# Substitutions in a minibinder against a CarD family regulator

The target is a CarD family transcriptional regulator from Eubacteriales.

Target sequence: MFSVGQTVLYGTNGVCRIEKITTRRVGSSEMEYYVLKPVRSDCSTVFVPTSNETLVSRMRFVKSADEVRAILDDRTFSIDWIDNKNERAERFRGIISGEDCRELVALVRLLHTRAAAVTAQGKRLHIFDDRILREAEKMVGDEIATSLGVTREEAISLIIS

Starting design: QELSIAELIFINFLQNEGRRYVFWFEIFLDLADDDDDDDDDEDRERFFQAILEDFIKAFKEYLEEYLRILAASQ

Computed backbone of the complex, before any changes:
């Protein structure tokens, strides 16, 4: 059960504030919704049926500052680069879909390291890797930024520092 | 013009899940647009099928749950 004014993380919509709980007529019945306002500029307002246990179970509170710092300080967890692009995409899909903060931090670190390596060769990161990186940055960057009271850009700097 | 119940359910589903699936379909397109790497056409097809199966399953579950909630509110 969530209340108005709480800050939650909701799937690929990222960090959201519960703006209100509202009711809307659907046929002859009424359906109650959480109205979520994402902080991401590329996400619009989301209406989550309060009675839909599957969707509501995707809502969770933002991690505490202590939890975030522990994740940032832990450099023993890492993700290996995979050369086969289809196998790599499937691995990244699992990480993005799992929405685990520790895995997302590791993914951002991997792809920044890879981006630097290819830039040194006069090349650019493959477009799908770049899209994955930008999505992971938005997902974990906004959570860390919210938890620590910093900007997304500052959060990313902490991840890759 | 009012939307049917089915149209409202589908639009609400897309509002909740649509961005997720568009993102993954775009990744699939980027993978398919490769001019020098062909080693796993079967892996590429598996990736597309996984996204599509997940989309279909998610919508079916969403539709069933939405209809169940509406019926219970009668």
């Amino acid at each position: 059960m969530f209340s108005v004014g709480q800050t939650v993380l909701y799937g690929t919509n990222g960090v959201c504030r519960i703006e209100k709980i509202t009711t809307r007529r659907v046929g002859s019945s009424e359906m109650e919704y959480y109205v979520l306002k994402p902080v991401r500029s590329d996400c619009s307002t989301v209406f989550v049926p309060t009675s839909n246990e599957t969707l509501v179970s995707r809502m969770r509170f933002v991690k505490s500052a202590d939890e975030v710092r522990a994740i940032l300080d832990d450099r023993t967890f890492s993700i290996d680069w995979i050369d086969n692009k289809n196998e790599r995409a499937e691995r990244f899909r699992g990480i993005i879909s799992g929405e685990d903060c520790r895995e997302l931090v590791a993914l951002v670190r991997l792809l920044h390291t890879r981006a630097a390596a290819v830039t040194a060769q006069g090349k650019r990161l493959h477009i799908f890797d770049d899209r994955i990186l930008r999505e992971a940055e938005k997902m974990v960057g906004d959570e860390i930024a919210t938890s620590l009271g910093v900007t997304r850009e500052e959060a990313i700097s902490l991840i890759i520092s | 013009q009012e939307l049917s119940i089915a149209e409202l359910i589908f639009i609400n589903f897309l509002q909740n899940e649509g961005r997720r699936y568009v993102f993954w379909f775009e990744i699939f397109l980027d993978l398919a647009d490769d001019d020098d790497d062909d080693d796993d056409d079967e892996d590429r097809e598996r990736f597309f099928q996984a996204i599509l199966e997940d989309f279909i399953k998610a919508f079916k579950e969403y539709l069933e749950e939405y209809l169940r909630i509406l019926a219970a509110s009668q």

All structures and outcomes here are computed, with each effect drawn from comparing predicted interfaces rather than from measurement.

The 74-residue binder has two helices joined by an aspartate-rich loop. On its first helix, Phe23, Trp24, Ile27 and Leu31 cover a helical face of the target that includes Ala89, Ile96, Phe128 and Ile132. Acidic binder residues meet the target's Lys85, Arg93 and Arg131 around this patch. Both ends of the binder reach the target's strands, near Val26, Met31 and Tyr33.

Each design is made from the best so far, called the incumbent, beginning with this one.

## 1. Leu31 to Ile

Binder Leu31, at the end of the first helix, rests against target Lys85, Ala89 and Phe128 and has a backbone hydrogen bond to Lys85. With Ile, the design performs about the same in silico, and the incumbent stays.

Ile31 only grazes Phe128, but binder Phe47 now contacts that ring, which may compensate.

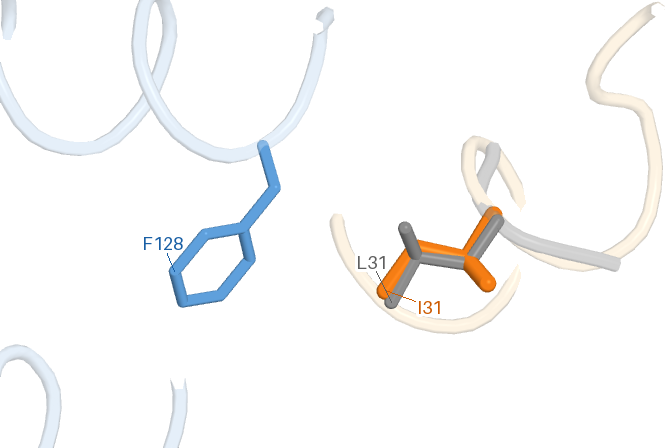
Leu31 to Ile beside target Phe128, with the old binder laid onto the new pose, the old side chain in gray, the new in orange and the target in blue. Each close-up shows one of several predicted models, with close polar atoms joined by dashes; the text goes by what most predictions agree on, which may be fewer bonds.

## 2. Arg19 to Lys

On the binder's first helix, Arg19 forms salt bridges with target Asp42 and Glu135, touches Cys43 and lies near the like-charged Arg40. The substitution leaves predicted affinity essentially unchanged and is not kept.

Lys19 makes only glancing contact with target Thr12, Asn13 and Cys43. The lost salt bridges may be offset by less repulsion from Arg40.

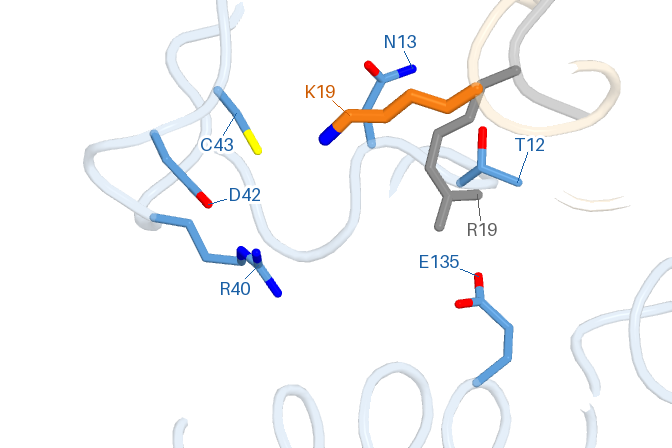
Arg19 to Lys among target Thr12, Asn13, Arg40, Asp42, Cys43 and Glu135.

## 3. Leu31 to Met and Glu65 to Lys

Binder Leu31 contacts target Lys85, Ala89 and Phe128, while Glu65, on the binder's second helix, touches target Asn52. The pair ties with the incumbent in silico and is set aside.

Met31 keeps the same neighbors without the backbone hydrogen bond. Lys65 forms a salt bridge with target Glu53 and a hydrogen bond to Thr54. Such polar contacts compete with water, so they may bring little net gain.

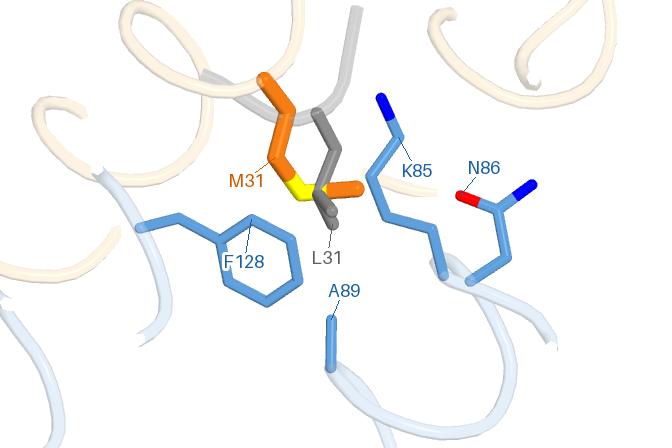
Leu31 to Met with target Lys85, Asn86, Ala89 and Phe128.

## 4. Ile27 to Leu

Ile27, on the binder's first helix, nestles among target Phe128, Arg131 and Ile132. Leu is expected to leave affinity much as it is, so Ile remains.

Leu27 reaches the same residues, although a few contacts elsewhere lapse. The site appears to accept either branching pattern in a hydrophobic side chain of this size.

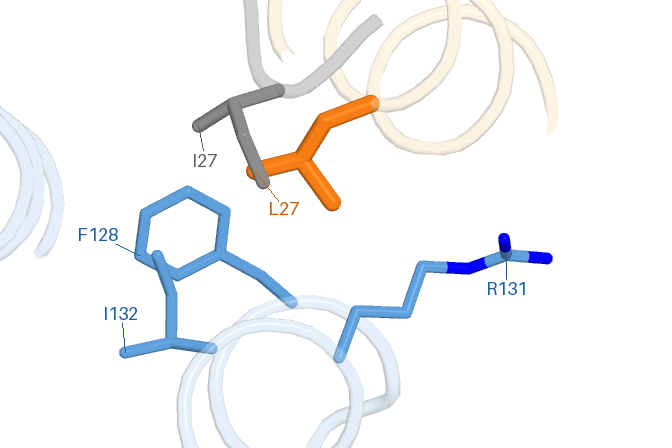
Ile27 to Leu against target Phe128, Arg131 and Ile132.

## 5. Glu65 to Tyr

Binder Glu65, which touches target Asn52, becomes aromatic. The computed result is level with the incumbent, which stands.

Tyr65 spreads over target Met31, Pro49, Ser51 and Asn52 and hydrogen-bonds to Ser51. Binder Ile69, Leu70 and Gln74 lose contacts in the same region, so the ring seems mostly to take over surface that is already covered.

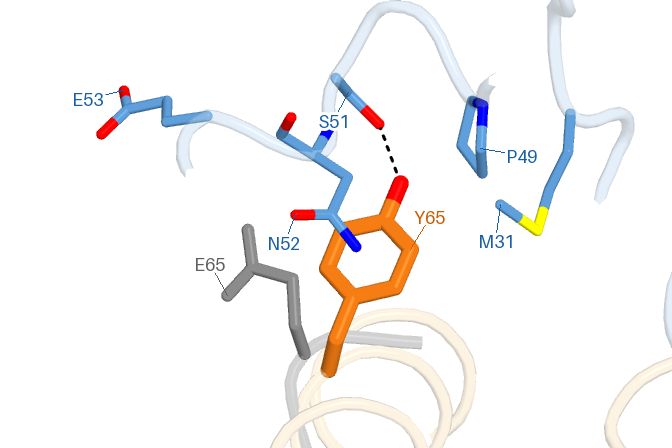
Glu65 to Tyr with target Met31, Pro49, Ser51, Asn52 and Glu53.

## 6. Ala50 to Lys

Ala50, on the binder's second helix, scarcely reaches target Arg93. The Lys design outperforms the incumbent in silico and replaces it.

Lys50 lies against Arg93, while binder Gln74 loses its hydrogen bond to target Ser29. Despite the like charges, lysine's long aliphatic stem probably covers surface that alanine cannot. The nearby target Glu90 may also help accommodate its charge.

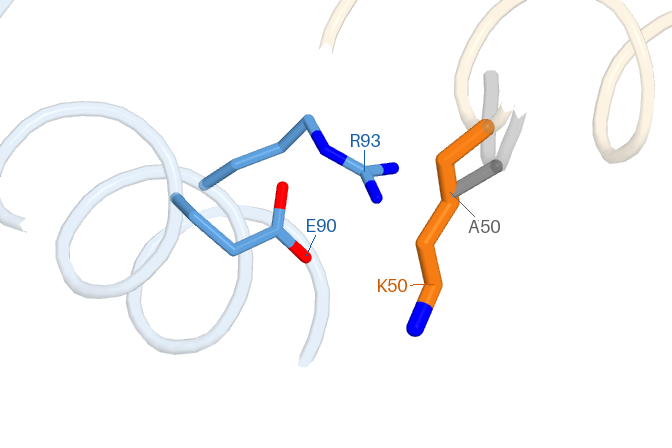
Ala50 to Lys beside target Glu90 and Arg93.

## 7. Leu31 to Ile, alongside Lys50

In the new incumbent, binder Leu31 touches target Lys85 and Phe128. Ile again makes no appreciable difference to predicted affinity and is not carried forward.

Ile31 holds only Phe128, while binder Trp24 gains contact with target Phe92. Reaching Lys85 from this position looks dispensable.

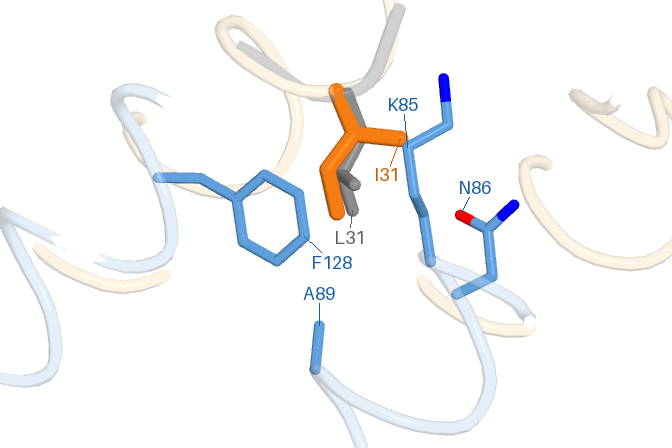
Leu31 to Ile with target Lys85, Asn86, Ala89 and Phe128.

## 8. Asn16 to Lys and Asp30 to Glu

Both positions lie on the binder's first helix. Asn16 hydrogen-bonds to target Tyr10 and the backbone of target Phe47. Asp30 touches target Ile127 and Phe128 and forms a salt bridge with Arg131. Together, the substitutions are expected to enhance affinity, and this design becomes the incumbent.

Lys16 settles against target Thr12, and Glu30 lies along Arg131 while keeping the salt bridge. Binder Ile5, Asn12 and Tyr62 gain contacts with target Arg24, Asn13 and Arg58, respectively, though binder Arg19 loses its bridge to target Glu135. The longer acid may suit Arg131, or the binder may sit better overall, but neither substitution can be credited alone.

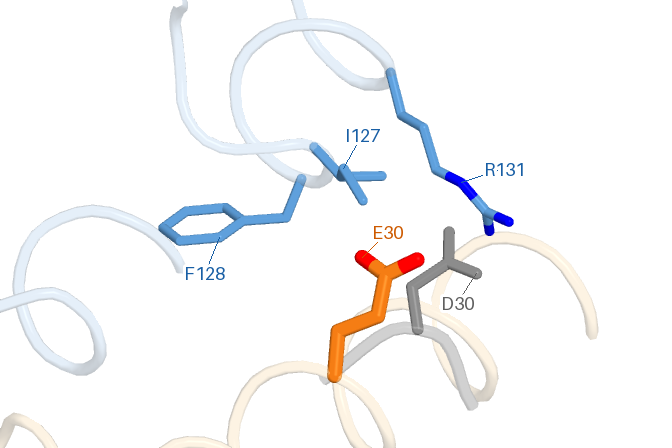
Asp30 to Glu with target Ile127, Phe128 and Arg131.

## 9. Lys16 to Asn and Glu61 to Gln

Binder Lys16 touches target Thr12. Glu61, on the binder's second helix, contacts target Thr54 and pairs with the charge of Arg58. This design matches the incumbent in silico, and neither change is kept.

Asn16 retains Thr12 and hydrogen-bonds to target Asn13, while Gln61 swaps the salt bridge for a hydrogen bond. The tie hints that the previous gain does not depend on Lys16, although the second substitution clouds that reading.

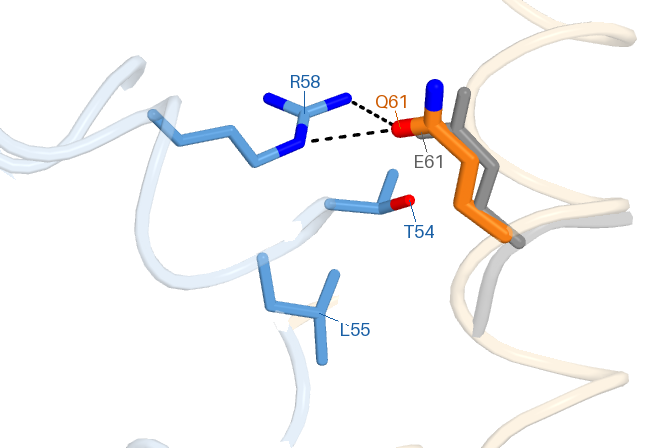
Glu61 to Gln near target Thr54, Leu55 and Arg58.

## 10. Trp24 to Ser and Asp36 to Tyr

Binder Trp24 sits among target Arg93, Ile96 and Ile132, and Asp36, in the binder's loop, forms a salt bridge with target Lys85. The design underperforms in silico by a wide margin and is discarded.

The complex is too uncertain for new contacts to be read. Stripping a large ring from the hydrophobic patch is a plausible cause, but loss of the loop's acid may contribute.

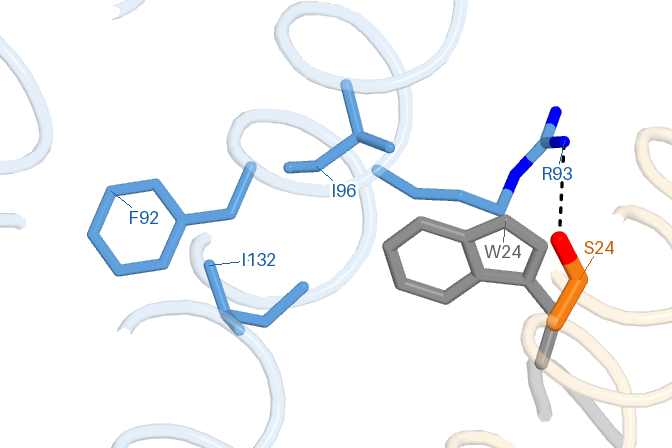
Trp24 to Ser with target Phe92, Arg93, Ile96 and Ile132.

## 11. Asp43 to Gln

Early in the binder's second helix, Asp43 touches target Asn86. Predicted affinity holds steady with Gln, leaving the incumbent in place.

Gln43 keeps that contact, which suggests that a negative charge is unnecessary against this neutral partner.

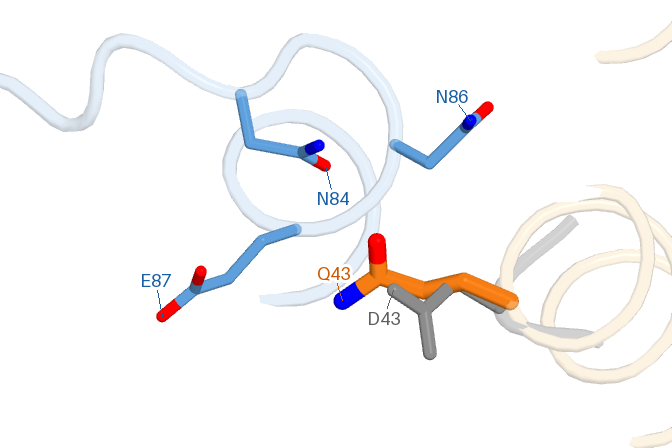
Asp43 to Gln near target Asn84, Asn86 and Glu87.

## 12. Glu30 to Tyr

Binder Glu30 lies along target Arg131 and forms a salt bridge with it. Tyr is expected to reduce affinity, so Glu stays.

Tyr30 touches target Ile127, Phe128 and Arg131 and hydrogen-bonds to the arginine, but cannot pair with its charge. Farther away, binder Tyr62 and Glu65 lose contact with target Arg58 and Leu55. The broader aromatic contact apparently does not make up for losing the acid.

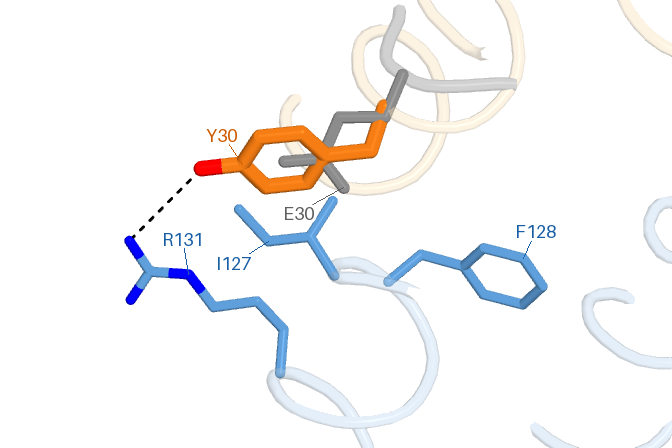
Glu30 to Tyr against target Ile127, Phe128 and Arg131.

## 13. Arg20 to Lys and Ala72 to Trp

Arg20, on the binder's first helix, touches target Thr12 and forms a salt bridge with Glu135. Ala72, near the binder's C terminus, skims target Val26 through Ser29 and Met31. This pair is expected to reduce affinity sharply and is dropped.

Lys20 keeps Thr12 but loses the salt bridge, and Trp72 leans on Met31. Binder Lys16 and Glu17 no longer fit closely against Thr12, and binder Ile9 parts from target Tyr33. Lysine may lack the reach to span Thr12 and Glu135, or the bulky tryptophan may shift the binder. This design cannot separate the two.

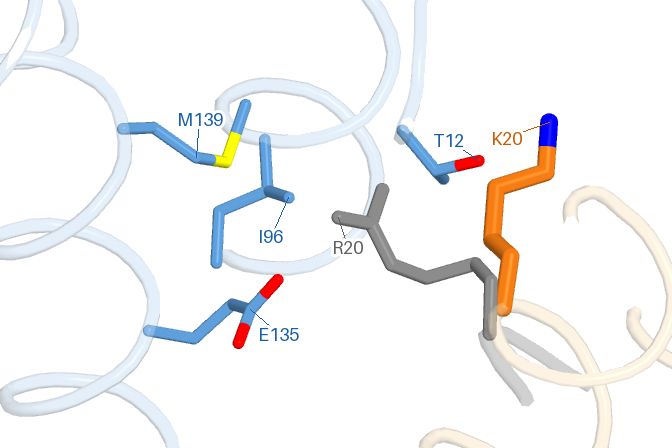
Arg20 to Lys with target Thr12, Ile96, Glu135 and Met139.

## 14. Glu26 to Lys

Glu26, on the binder's first helix, forms a salt bridge with target Arg131. Reversing its charge is about neutral in silico, and the incumbent is retained.

Lys26 puts a positive charge near Arg131, and binder Glu17 loses its bridge to target Arg58. These contacts do not explain the tolerance, though binder Glu30 may be partner enough for Arg131.

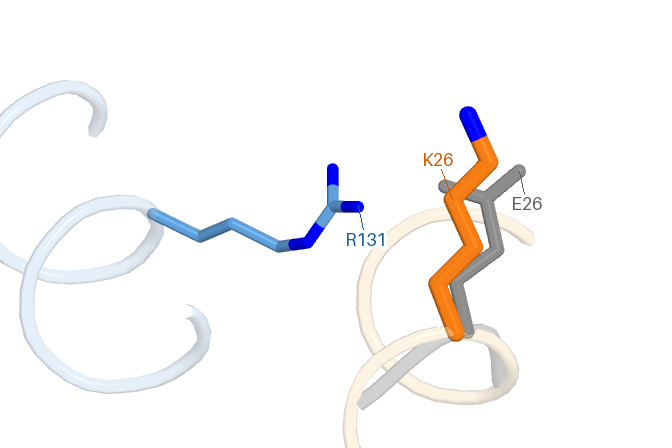
Glu26 to Lys beside target Arg131.

## 15. Ala58 to Tyr and Glu65 to Asp

On the binder's second helix, Ala58 just brushes target Arg58. Binder Glu65 now rests against target Pro49, Asn52 and Leu55, with a hydrogen bond to Asn52. The design underperforms the incumbent in silico and is not kept.

Tyr58 contacts the arginine, while Asp65 retains only the hydrogen bond. Several first-helix contacts also rearrange. The shorter acid may cover too little surface, or the added ring may disturb how the helices sit.

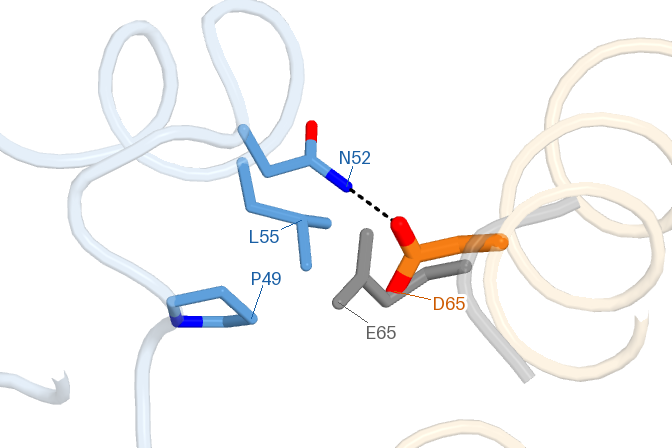
Glu65 to Asp with target Pro49, Asn52 and Leu55.

## 16. Lys16 to Ser and Ser73 to Leu

Binder Lys16 contacts target Thr12, and Ser73, at the end of the binder's second helix, lightly touches target Val26 and Gly27. The computed outcome is a tie, so the incumbent remains.

Ser16 still reaches Thr12, and Leu73 meets Val26, with mixed gains and losses elsewhere. Position 16 again appears not to need a long, charged side chain, unless Leu73 masks a loss.

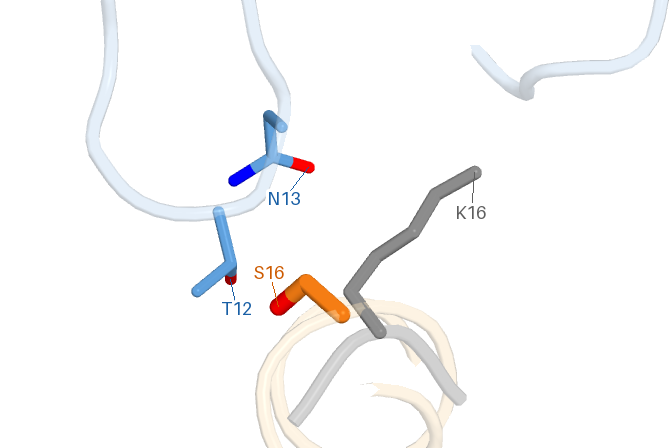
Lys16 to Ser beside target Thr12 and Asn13.

## The final design and what the target favors

The best overall is design 8, which carries Asn16 to Lys, Asp30 to Glu and Ala50 to Lys. It far outperforms the starting design in silico, and its interface is predicted with confidence.

Final design: QELSIAELIFINFLQKEGRRYVFWFEIFLELADDDDDDDDDEDRERFFQKILEDFIKAFKEYLEEYLRILAASQ

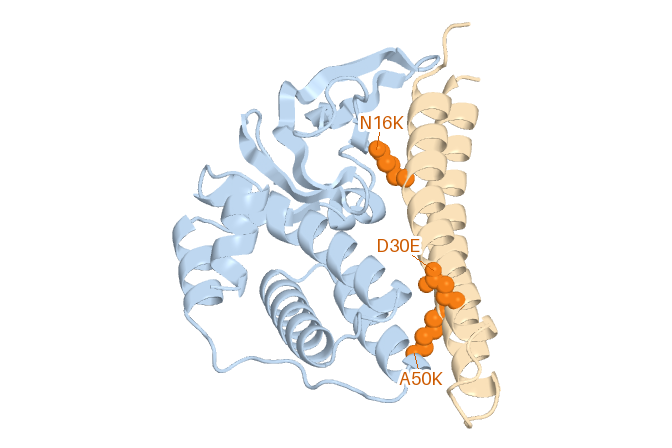
The whole final complex, with the target in pale blue, the binder in pale orange and the side chains that differ from the start as orange spheres.

The predictions favor a hydrophobic face at binder positions 23, 24, 27 and 31, covering target Ile96, Phe128 and Ile132. Aromatic rings occupy 23 and 24, while 27 accepts Ile or Leu and 31 accepts Leu, Ile or Met. Binder Ile5 and Ile9 cover target Tyr33 and Phe47, and binder Phe47 covers target Ala89, though these positions are untested.

Around that face, the predictions favor long, charged side chains: Glu at binder position 30 for target Arg131, and Lys at 50, which in the final model lies against target Arg93 and forms a salt bridge with Glu90. Binder Arg20, spanning target Thr12 and Glu135, seems prudent to keep. Binder positions 16, 19, 26, 43 and 61 look more permissive, and in the starting design position 65 accepts Lys or Tyr.

The predictions disfavor Tyr at binder position 30. They also disfavor Ser24 with Tyr36, Lys20 with Trp72, and Tyr58 with Asp65, each judged only as a pair. None of the added aromatic rings improves a design in silico, so extra contact from a bulky side chain is not in itself a reason to expect higher affinity.